The target is a bacterial NIPSNAP family protein.

Target sequence: MTAMSERIFELRTYVTNPGKLAALHRRFREHTLGLFERHGMEVVGFFTPTEGPDAERTLIYLLAFPDRATADQAWQNFRTDPDWIKAKDESEVDGPLMERIESQFLDPTDYSPVR

Starting nanobody, numbered sequentially along the chain: QVQLVESGGGLVQAGGSLRLSCAASGNIYRERLWGWYRQTPGSQRELVATIYLLEGTSAGNTNYVDSVKGRFTISGDNAKNTVYLQMSSLKPEDTAVYYCNLEAWGPNGSIYYDYWGQGTQVTVSS

Folding the sequences together gives this model.
Amino acid sequence: MTAMSERIFELRTYVTNPGKLAALHRRFREHTLGLFERHGMEVVGFFTPTEGPDAERTLIYLLAFPDRATADQAWQNFRTDPDWIKAKDESEVDGPLMERIESQFLDPTDYSPVR
Amino acid sequence: QVQLVESGGGLVQAGGSLRLSCAASGNIYRERLWGWYRQTPGSQRELVATIYLLEGTSAGNTNYVDSVKGRFTISGDNAKNTVYLQMSSLKPEDTAVYYCNLEAWGPNGSIYYDYWGQGTQVTVSS
């Protein structure tokens, strides 16, 4: 593969408050995926852990961006989108969904099939 | 761990102005989304305005509910961990408890936070 096709990736780990994972999944299905598409945020995949502490309250996903400046701008646009703010507020009428969110930006290695 | 302290509410005549402030105690975050919300008894809270602030840069985006556009201005001061809401041309319909909200994100591998203030009463008399 050539360096011309390389992107950066962002690994995100969402750990919900107890009992909130189903509501988080519903928000992703009904709102977040469409908002990611609106703002040019390419999803590589969504995953849940098969085992381990907090597996029942964890969503992991990987995004791809052409570069870090684009990622920063996309997140800014997403986070300030009124449709997103409404979706978040509505999903949290019974309390916040998230206990924590972790994020790490990644460069692919030269042997990675996803680049 | 972060506490939001609101101030600046009070009683004002219609057509008047107030400036609300909300200061966060605590740490340094890379990204901040500040919001002002308002609520009247018996209703769900309503978003009024937001401002997005990155550490070391000017805000990229502000947003306002239609009913306050042109009358209210949200601004922030990253150095003081503070957001402001300048309210002008106030109407009796703006009477509510105003809450500040802070969503904050740290650098890579960072923790997300979602904080709310205690609220400050704004009363606009006719």
């Amino acid at each position: 593969m050539t360096a011309m096709s390389e992107r950066i990736f962002e690994l995100r780990t969402y750990v919900t408050n107890p009992g909130k994972l189903a509501a988080l999944h519903r928000r992703f299905r009904e709102h977040t995926l469409g908002l990611f598409e609106r703002h040019g945020m390419e999803v590589v995949g969504f995953f849940t852990p098969t085992e381990g502490p907090d597996a029942e309250r964890t969503l992991i996903y990987l995004l791809a961006f052409p570069d870090r400046a684009t990622a920063d701008q996309a997140w800014q646009n997403f986070r300030t989108d009124p449709d997103w703010i409404k979706a978040k507020d509505e999903s949290e009428v019974d309390g916040p969904l998230m206990e924590r969110i972790e994020s790490q930006f990644l460069d692919p290695t030269d042997y990675s099939p996803v680049r | 761990q972060v506490q939001l302290v609101e101030s600046g509410g009070g009683l004002v005549q219609a057509g008047g102005s107030l400036r609300l402030s909300c200061a966060a105690s605590g740490n340094i975050y890379r990204e901040r989304l500040w919001g002002w919300y308002r609520q009247t008894p018996g209703s769900q809270r309503e978003l009024v305005a937001t401002i997005y602030l990155l550490e070391g840069t000017s805000a990229g985006n502000t947003n306002y509910v239609d009913s306050v556009k042109g009358r209210f201005t949200i601004s922030g001061d990253n150095a003081k961990n503070t957001v402001y809401l300048q309210m002008s041309s106030l109407k009796p319909e703006d009477t509510a408890v105003y809450y500040c909200n802070l969503e904050a994100w740290g650098p890579n591998g960072s923790i997300y936070y979602d904080y709310w203030g205690q609220g400050t009463q704004v009363t606009v008399s006719s």

Every structure and every effect on binding described here is a computed prediction, not a measurement.

## Candidate 1: E103→Q/P107→S

How does predicted binding shift, if at all, with E103→Q/P107→S in the binder's CDR3? It shifts upward, and this pair becomes the current lead.

Glutamine 103 rests against the target's K88 just as the glutamate did, so a charge is removed while the contact survives. Position 107 has no lasting contact as either proline or serine, though serine allows a freer backbone. The contacts don't explain the gain, and neither mutation can be credited alone.

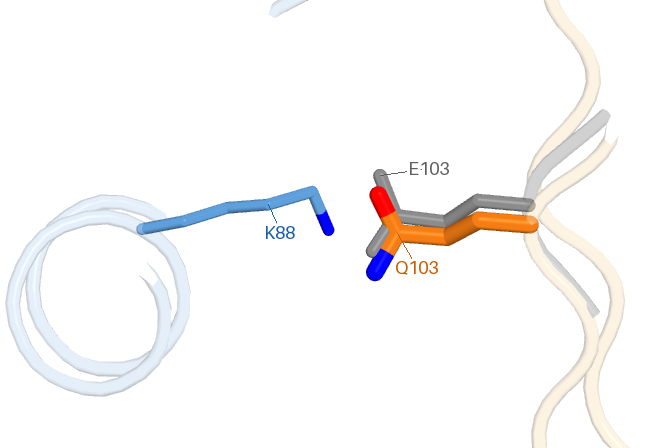
E103→Q beside the target's K88, with the old side chain in gray, the new one in orange and target residues in blue. Here and below, any dashes link polar atoms that lie close in one sampled model; the text follows the consensus of the predictions, so the two can differ.

## Candidate 2: L33→I

Would L33→I, in CDR1, be expected to bind better or worse than the current lead? Far worse.

The leucine only grazes the target's R79, T80 and I85, yet with isoleucine the binder can no longer be placed reliably. The two side chains are the same size, but isoleucine branches next to the backbone, which suggests that shape matters here.

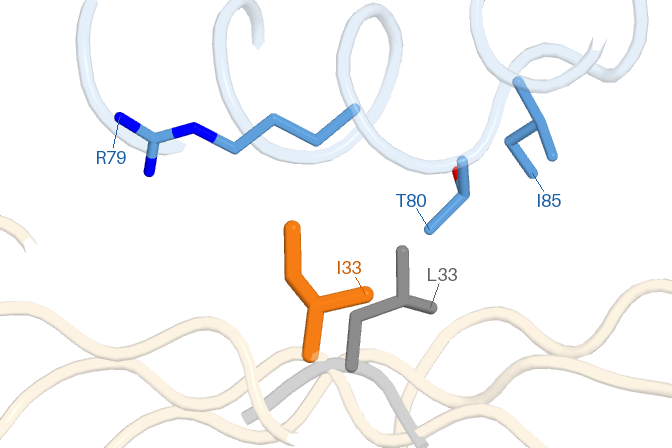
L33→I with the target's R79, T80 and I85.

## Candidate 3: G109→R

Does G109→R, in CDR3, make the modelled binder stickier? No, less sticky.

The glycine's backbone hydrogen-bonds to the backbone of S103 in a target strand, and arginine keeps that bond, so no lost contact accounts for the decline. The loop may prefer glycine's flexibility, or a positive side chain may be unwelcome near the target's R68.

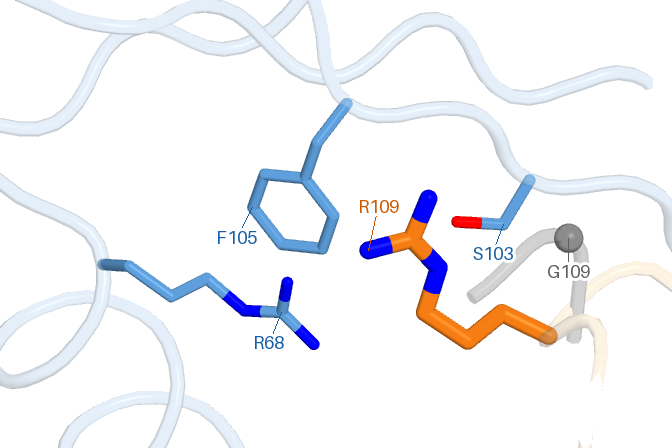
G109→R with the target's R68, S103 and F105.

## Candidate 4: N108→D

Which way, if any, does N108→D in CDR3 move predicted binding? Downward.

In the current lead, the asparagine forms a hydrogen bond with the target's R68. Aspartate might seem a natural partner for arginine, but it makes no persistent contact with the target. Perhaps the charged group favors water or changes how the loop sits.

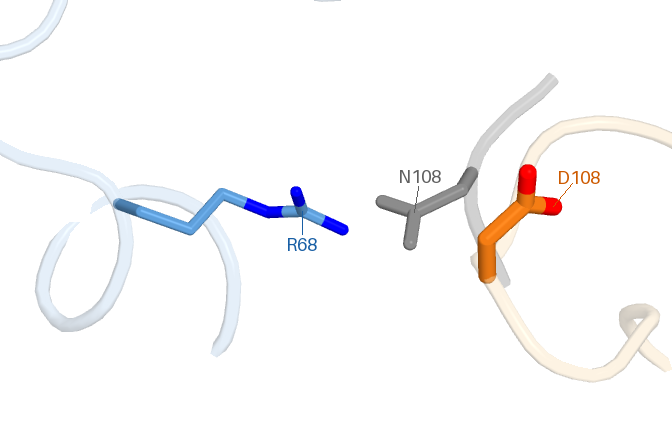
N108→D beside the target's R68.

## Candidate 5: Q103→Y

Is Q103→Y predicted to bind better or worse than the current lead? Much worse.

The CDR3 glutamine lies against the target's K88, while the tyrosine variant has no dependable binding arrangement. Glutamate and glutamine both fit here, so the likely trouble is a broad, rigid ring in a space suited to a slimmer side chain.

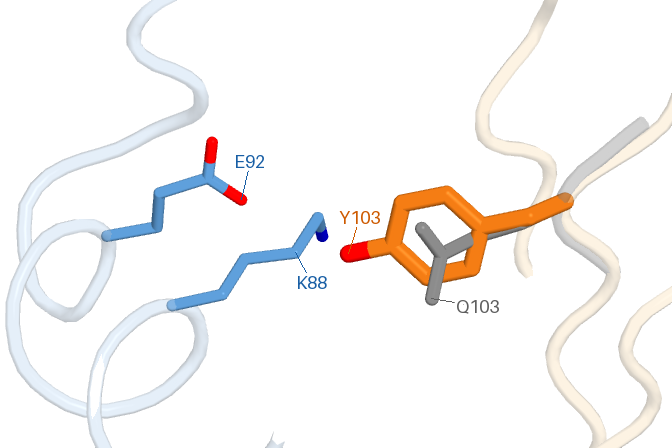
Q103→Y laid onto the earlier design's pose, with the target's K88 and E92.

## Candidate 6: Y52→W

Is the binder expected to be stickier with Y52→W in CDR2? No, far less sticky.

The tyrosine sits against Q76 and T80 on a target helix. With tryptophan, the modelled placement becomes uncertain. Being aromatic is apparently not enough: the larger double ring may not fit against the helix, and it also lacks tyrosine's hydroxyl.

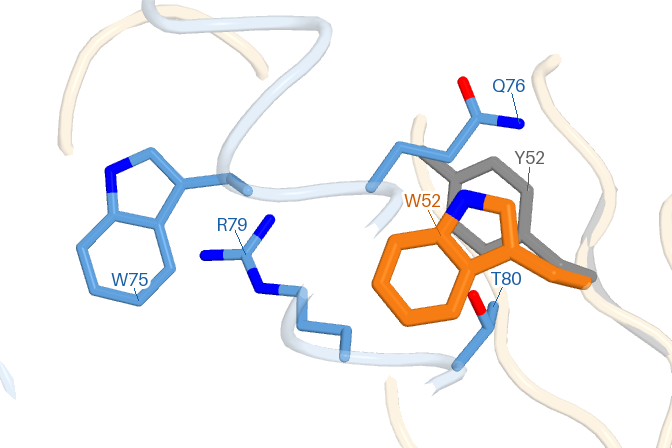
Y52→W laid onto the earlier design's pose, with the target's W75, Q76, R79 and T80.

## Candidate 7: E31→Y/N108→Y

How does computed binding respond to E31→Y/N108→Y? It falls sharply.

In the current lead, E31 in CDR1 forms a salt bridge with the target's R79, and N108 in CDR3 hydrogen-bonds to the target's R68. Replacing both arginine partners with bulky, neutral rings leaves no convincing bound arrangement. This candidate alone cannot show how much each mutation costs.

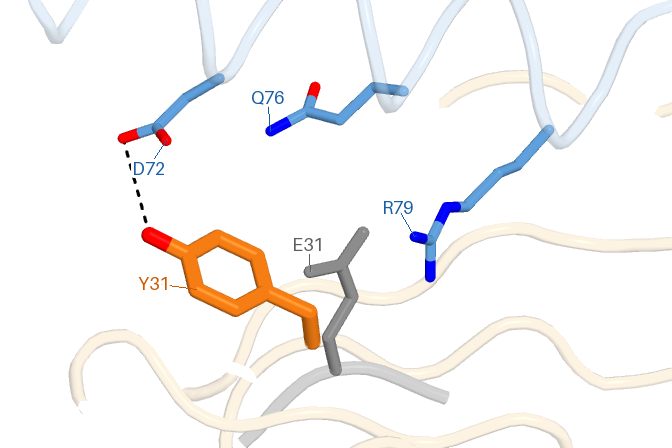
E31→Y with the target's D72, Q76 and R79.

## Candidate 8: E31→Q

Would E31→Q bind better or worse than the current lead, according to the prediction? Far worse.

Glutamine keeps nearly the same shape as the CDR1 glutamate but has no charge, so it cannot form the salt bridge with the target's R79. The binder loses its well-defined position, which points to the negative charge as an important anchor.

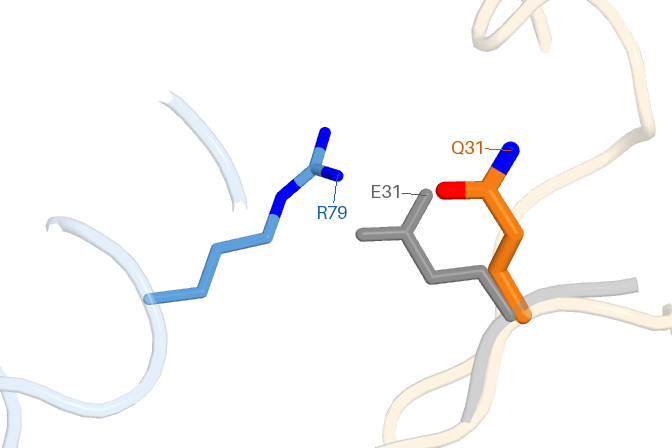
E31→Q beside the target's R79.

## Candidate 9: T50→L/I111→V

Does T50→L/I111→V make the binder stickier in the prediction? No, less sticky.

In CDR2, leucine 50 presses against the target's I85, which threonine only brushed, and the binder's Y52 gains contact with the target's R79. In CDR3, position 111 stays in faint contact with the target's I101. However, the framework residue Y37 loses its hydrogen bond to the target's D89, and the binder's R30 comes close to the like-charged R68 of the target. These costs may outweigh the added packing, though they cannot be assigned to either mutation.

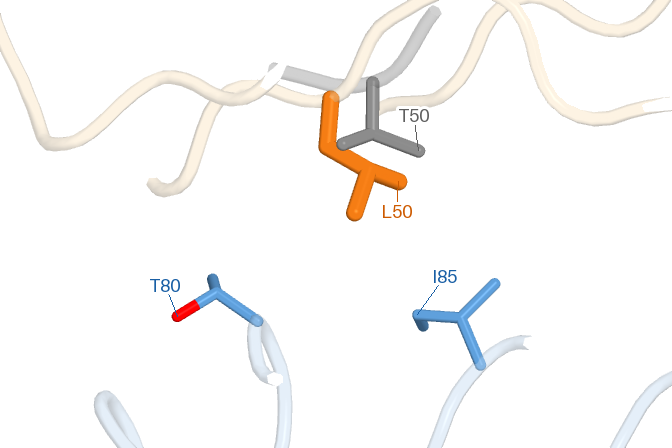
T50→L with the target's T80 and I85.

## Candidate 10: D114→Y

What happens to predicted binding with D114→Y in CDR3? It shifts downward.

The aspartate forms a salt bridge with the target's K88 while sitting near the target's E92, another negative charge. Tyrosine gives up both the attraction and the repulsion, and leans on the target's P96 instead. The salt bridge seems to be worth more than the relief and the new contact together.

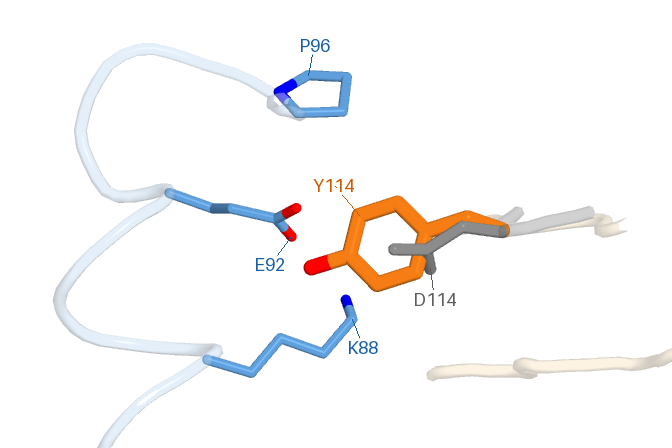
D114→Y with the target's K88, E92 and P96.

## Candidate 11: E31→Y

Should E31→Y on its own bind better or worse than the current lead? Worse, by prediction.

The CDR1 salt bridge to the target's R79 gives way to a glancing contact with the target's D72. Both neutral replacements at 31 therefore fall behind glutamate, though the contacts don't explain why tyrosine costs less than glutamine. The decline is also milder than in candidate 7, suggesting that N108→Y added to the loss there.

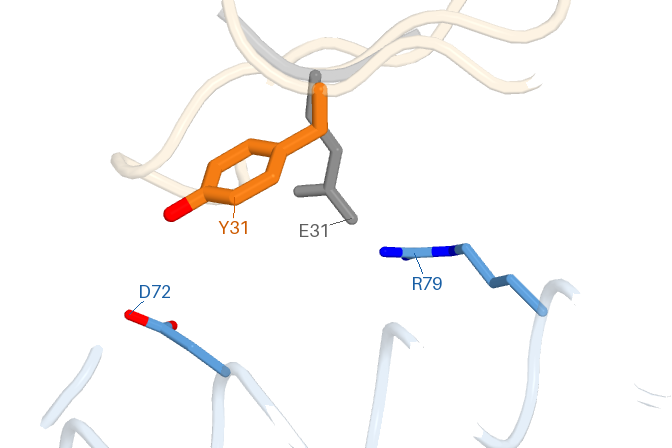
E31→Y with the target's D72 and R79.

## Candidate 12: S110→V

Does S110→V, in CDR3, make the modelled binder stickier? Yes, much stickier, and it becomes the current lead, keeping E103→Q/P107→S.

Serine only skims the target strand at I101, E102 and S103. Valine settles against the target's R100, and its binder neighbor I111 gains a backbone hydrogen bond with the target's I101. In CDR1, E31 adds close contact with the target's R79, and L33 now rests firmly on the target's I85.

Valine favors an extended backbone and can lie along the hydrocarbon part of an arginine. It plausibly helps CDR3 pair with the target strand, which in turn seats the rest of the binder more snugly.

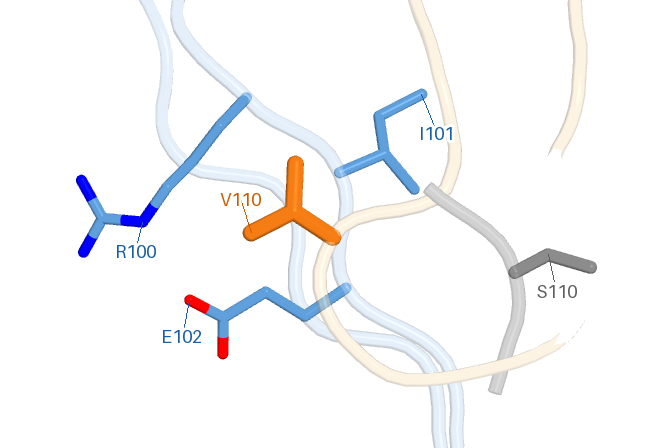
S110→V with the old binder laid onto the new pose, showing the target's R100, I101 and E102.

## Candidate 13: I111→L

How does I111→L in CDR3 shift predicted binding, if at all? It shifts a long way down.

The isoleucine lies against the target's I101 and S103 and makes the backbone hydrogen bond to I101. Leucine retains just a light touch on I101, and the binder's V110 loses its contact with the target's R100. Leucine is less inclined to form strands, so the swap probably loosens the pairing along this stretch.

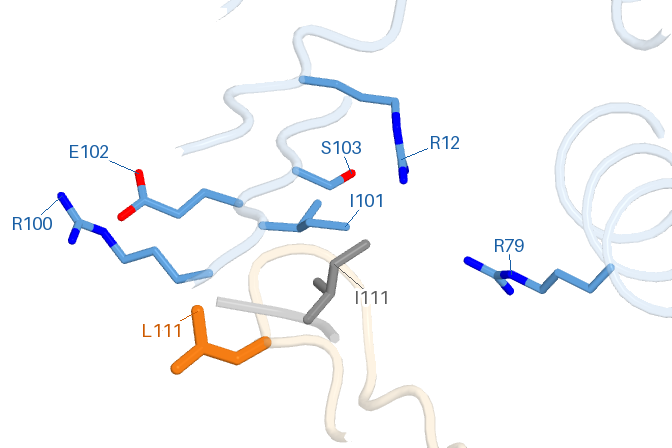
I111→L with the target's R12, R79, R100, I101, E102 and S103.

## Candidate 14: L33→F

Would L33→F be expected to bind better or worse than the current lead? Far worse.

The CDR1 leucine rests on the target's I85. Phenylalanine meets the target's R79 and T80 instead, and the whole binder shifts. New contacts appear: binder Q103 hydrogen-bonds to target R79, binder W105 meets target S103, and binder Y112 forms a backbone bond with target I101. But the binder's E31 loses both its salt bridge and its packing with R79, and its Y37 loses the hydrogen bond to the target's D89.

The ring seems to push the binder off these anchors. Together with L33→I, this suggests a site particular about both size and branching.

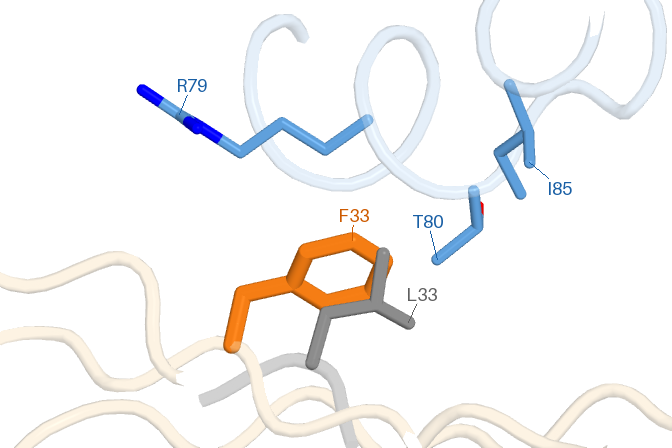
L33→F with the target's R79, T80 and I85.

## Candidate 15: T57→S

Is the binder predicted to be stickier with T57→S? No, about equally sticky, and the current lead stays unchanged.

This CDR2 position makes no sustained contact with the target as either residue. Removing a methyl group while keeping the hydroxyl gives the interface little to respond to.

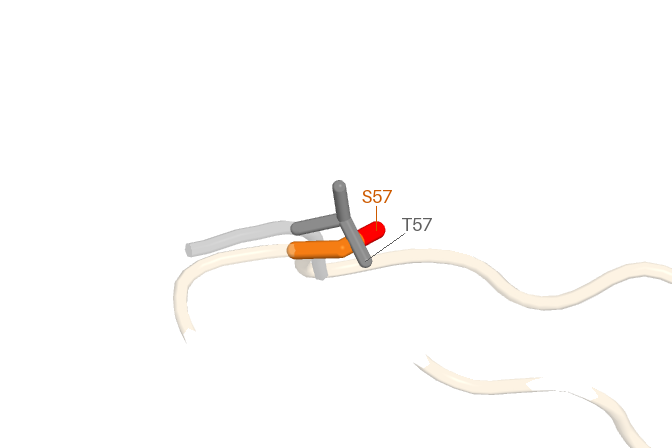
T57→S, with no target residue close enough to be drawn.

## Candidate 16: Y112→V

Where does Y112→V in CDR3 take computed binding? Steeply downward.

The tyrosine lies against the target's I101, and with valine the binder has no trustworthy placement. Valine suited position 110, but here it is probably too short to replace the broad ring that covers this hydrophobic spot.

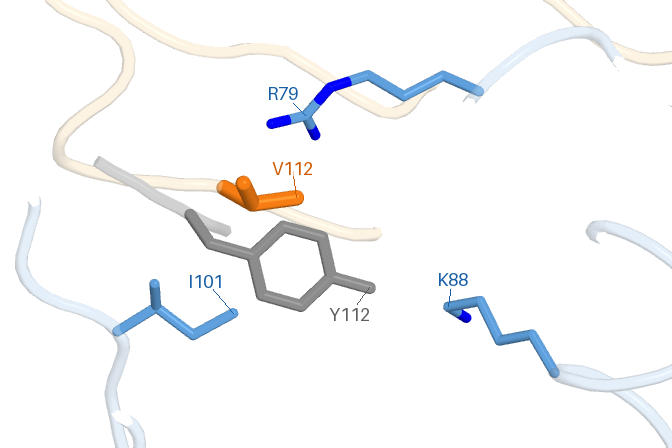
Y112→V with the target's R79, K88 and I101.

## Candidate 17: Y113→Q

Is Y113→Q, in CDR3, predicted to bind better or worse than the current lead? Better, so it becomes the current lead.

Neither tyrosine nor glutamine at 113 keeps contact with the target, so the contacts don't explain the improvement. An indirect effect on the loop's shape is possible.

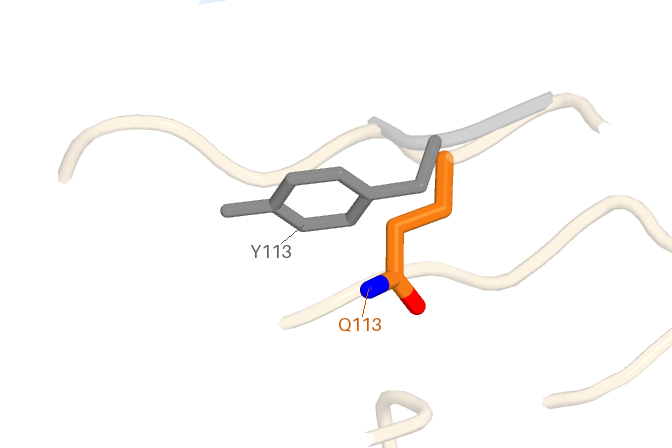
Y113→Q, with no target residue close enough to be drawn.

## What this target wants

The best design is candidate 17, carrying E103→Q/P107→S/S110→V/Y113→Q. It is predicted to bind far better than the starting nanobody, with a confidently modelled interface.

Final sequence: QVQLVESGGGLVQAGGSLRLSCAASGNIYRERLWGWYRQTPGSQRELVATIYLLEGTSAGNTNYVDSVKGRFTISGDNAKNTVYLQMSSLKPEDTAVYYCNLQAWGSNGVIYQDYWGQGTQVTVSS

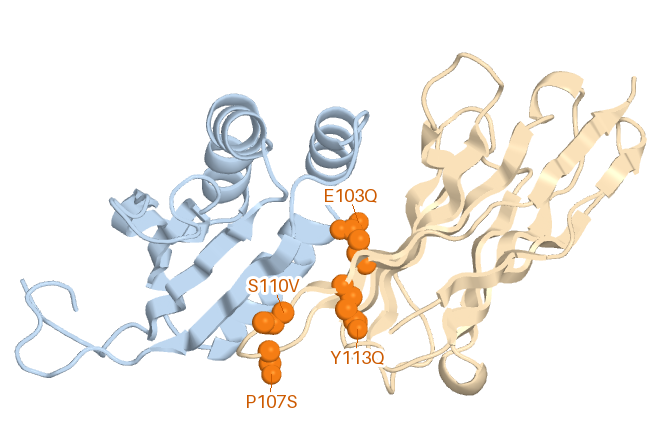
The final complex, with the target in pale blue, the binder in pale orange and side chains that differ from the start as orange spheres.

Along the target strand from R100 to S103, the predictions favor close pairing with CDR3. The binder's G109 and I111 supply backbone hydrogen bonds, V110 provides a small, branched hydrophobic side chain against R100, and I111 and the Y112 ring cover I101.

On the target's helices, they favor negative charges at binder positions 31 and 114, facing R79 and K88, and a slim side chain such as glutamine at binder position 103, also against K88. The binder's L33 fits the target's I85, and its Y52 fits Q76 and T80. The binder's Y37 hydrogen-bonds to D89, while its W105 rests on R79 and its framework Q44 on V93, though these residues were never varied.

The predictions argue against removing either salt bridge, adding larger rings at binder positions 33, 52 or 103, shrinking Y112, or introducing aspartate at 108 or arginine at 109. Even swapping leucine and isoleucine at 33 or 111 is costly. New contacts appear to help when the existing anchors stay in place, and not when they come at those anchors' expense.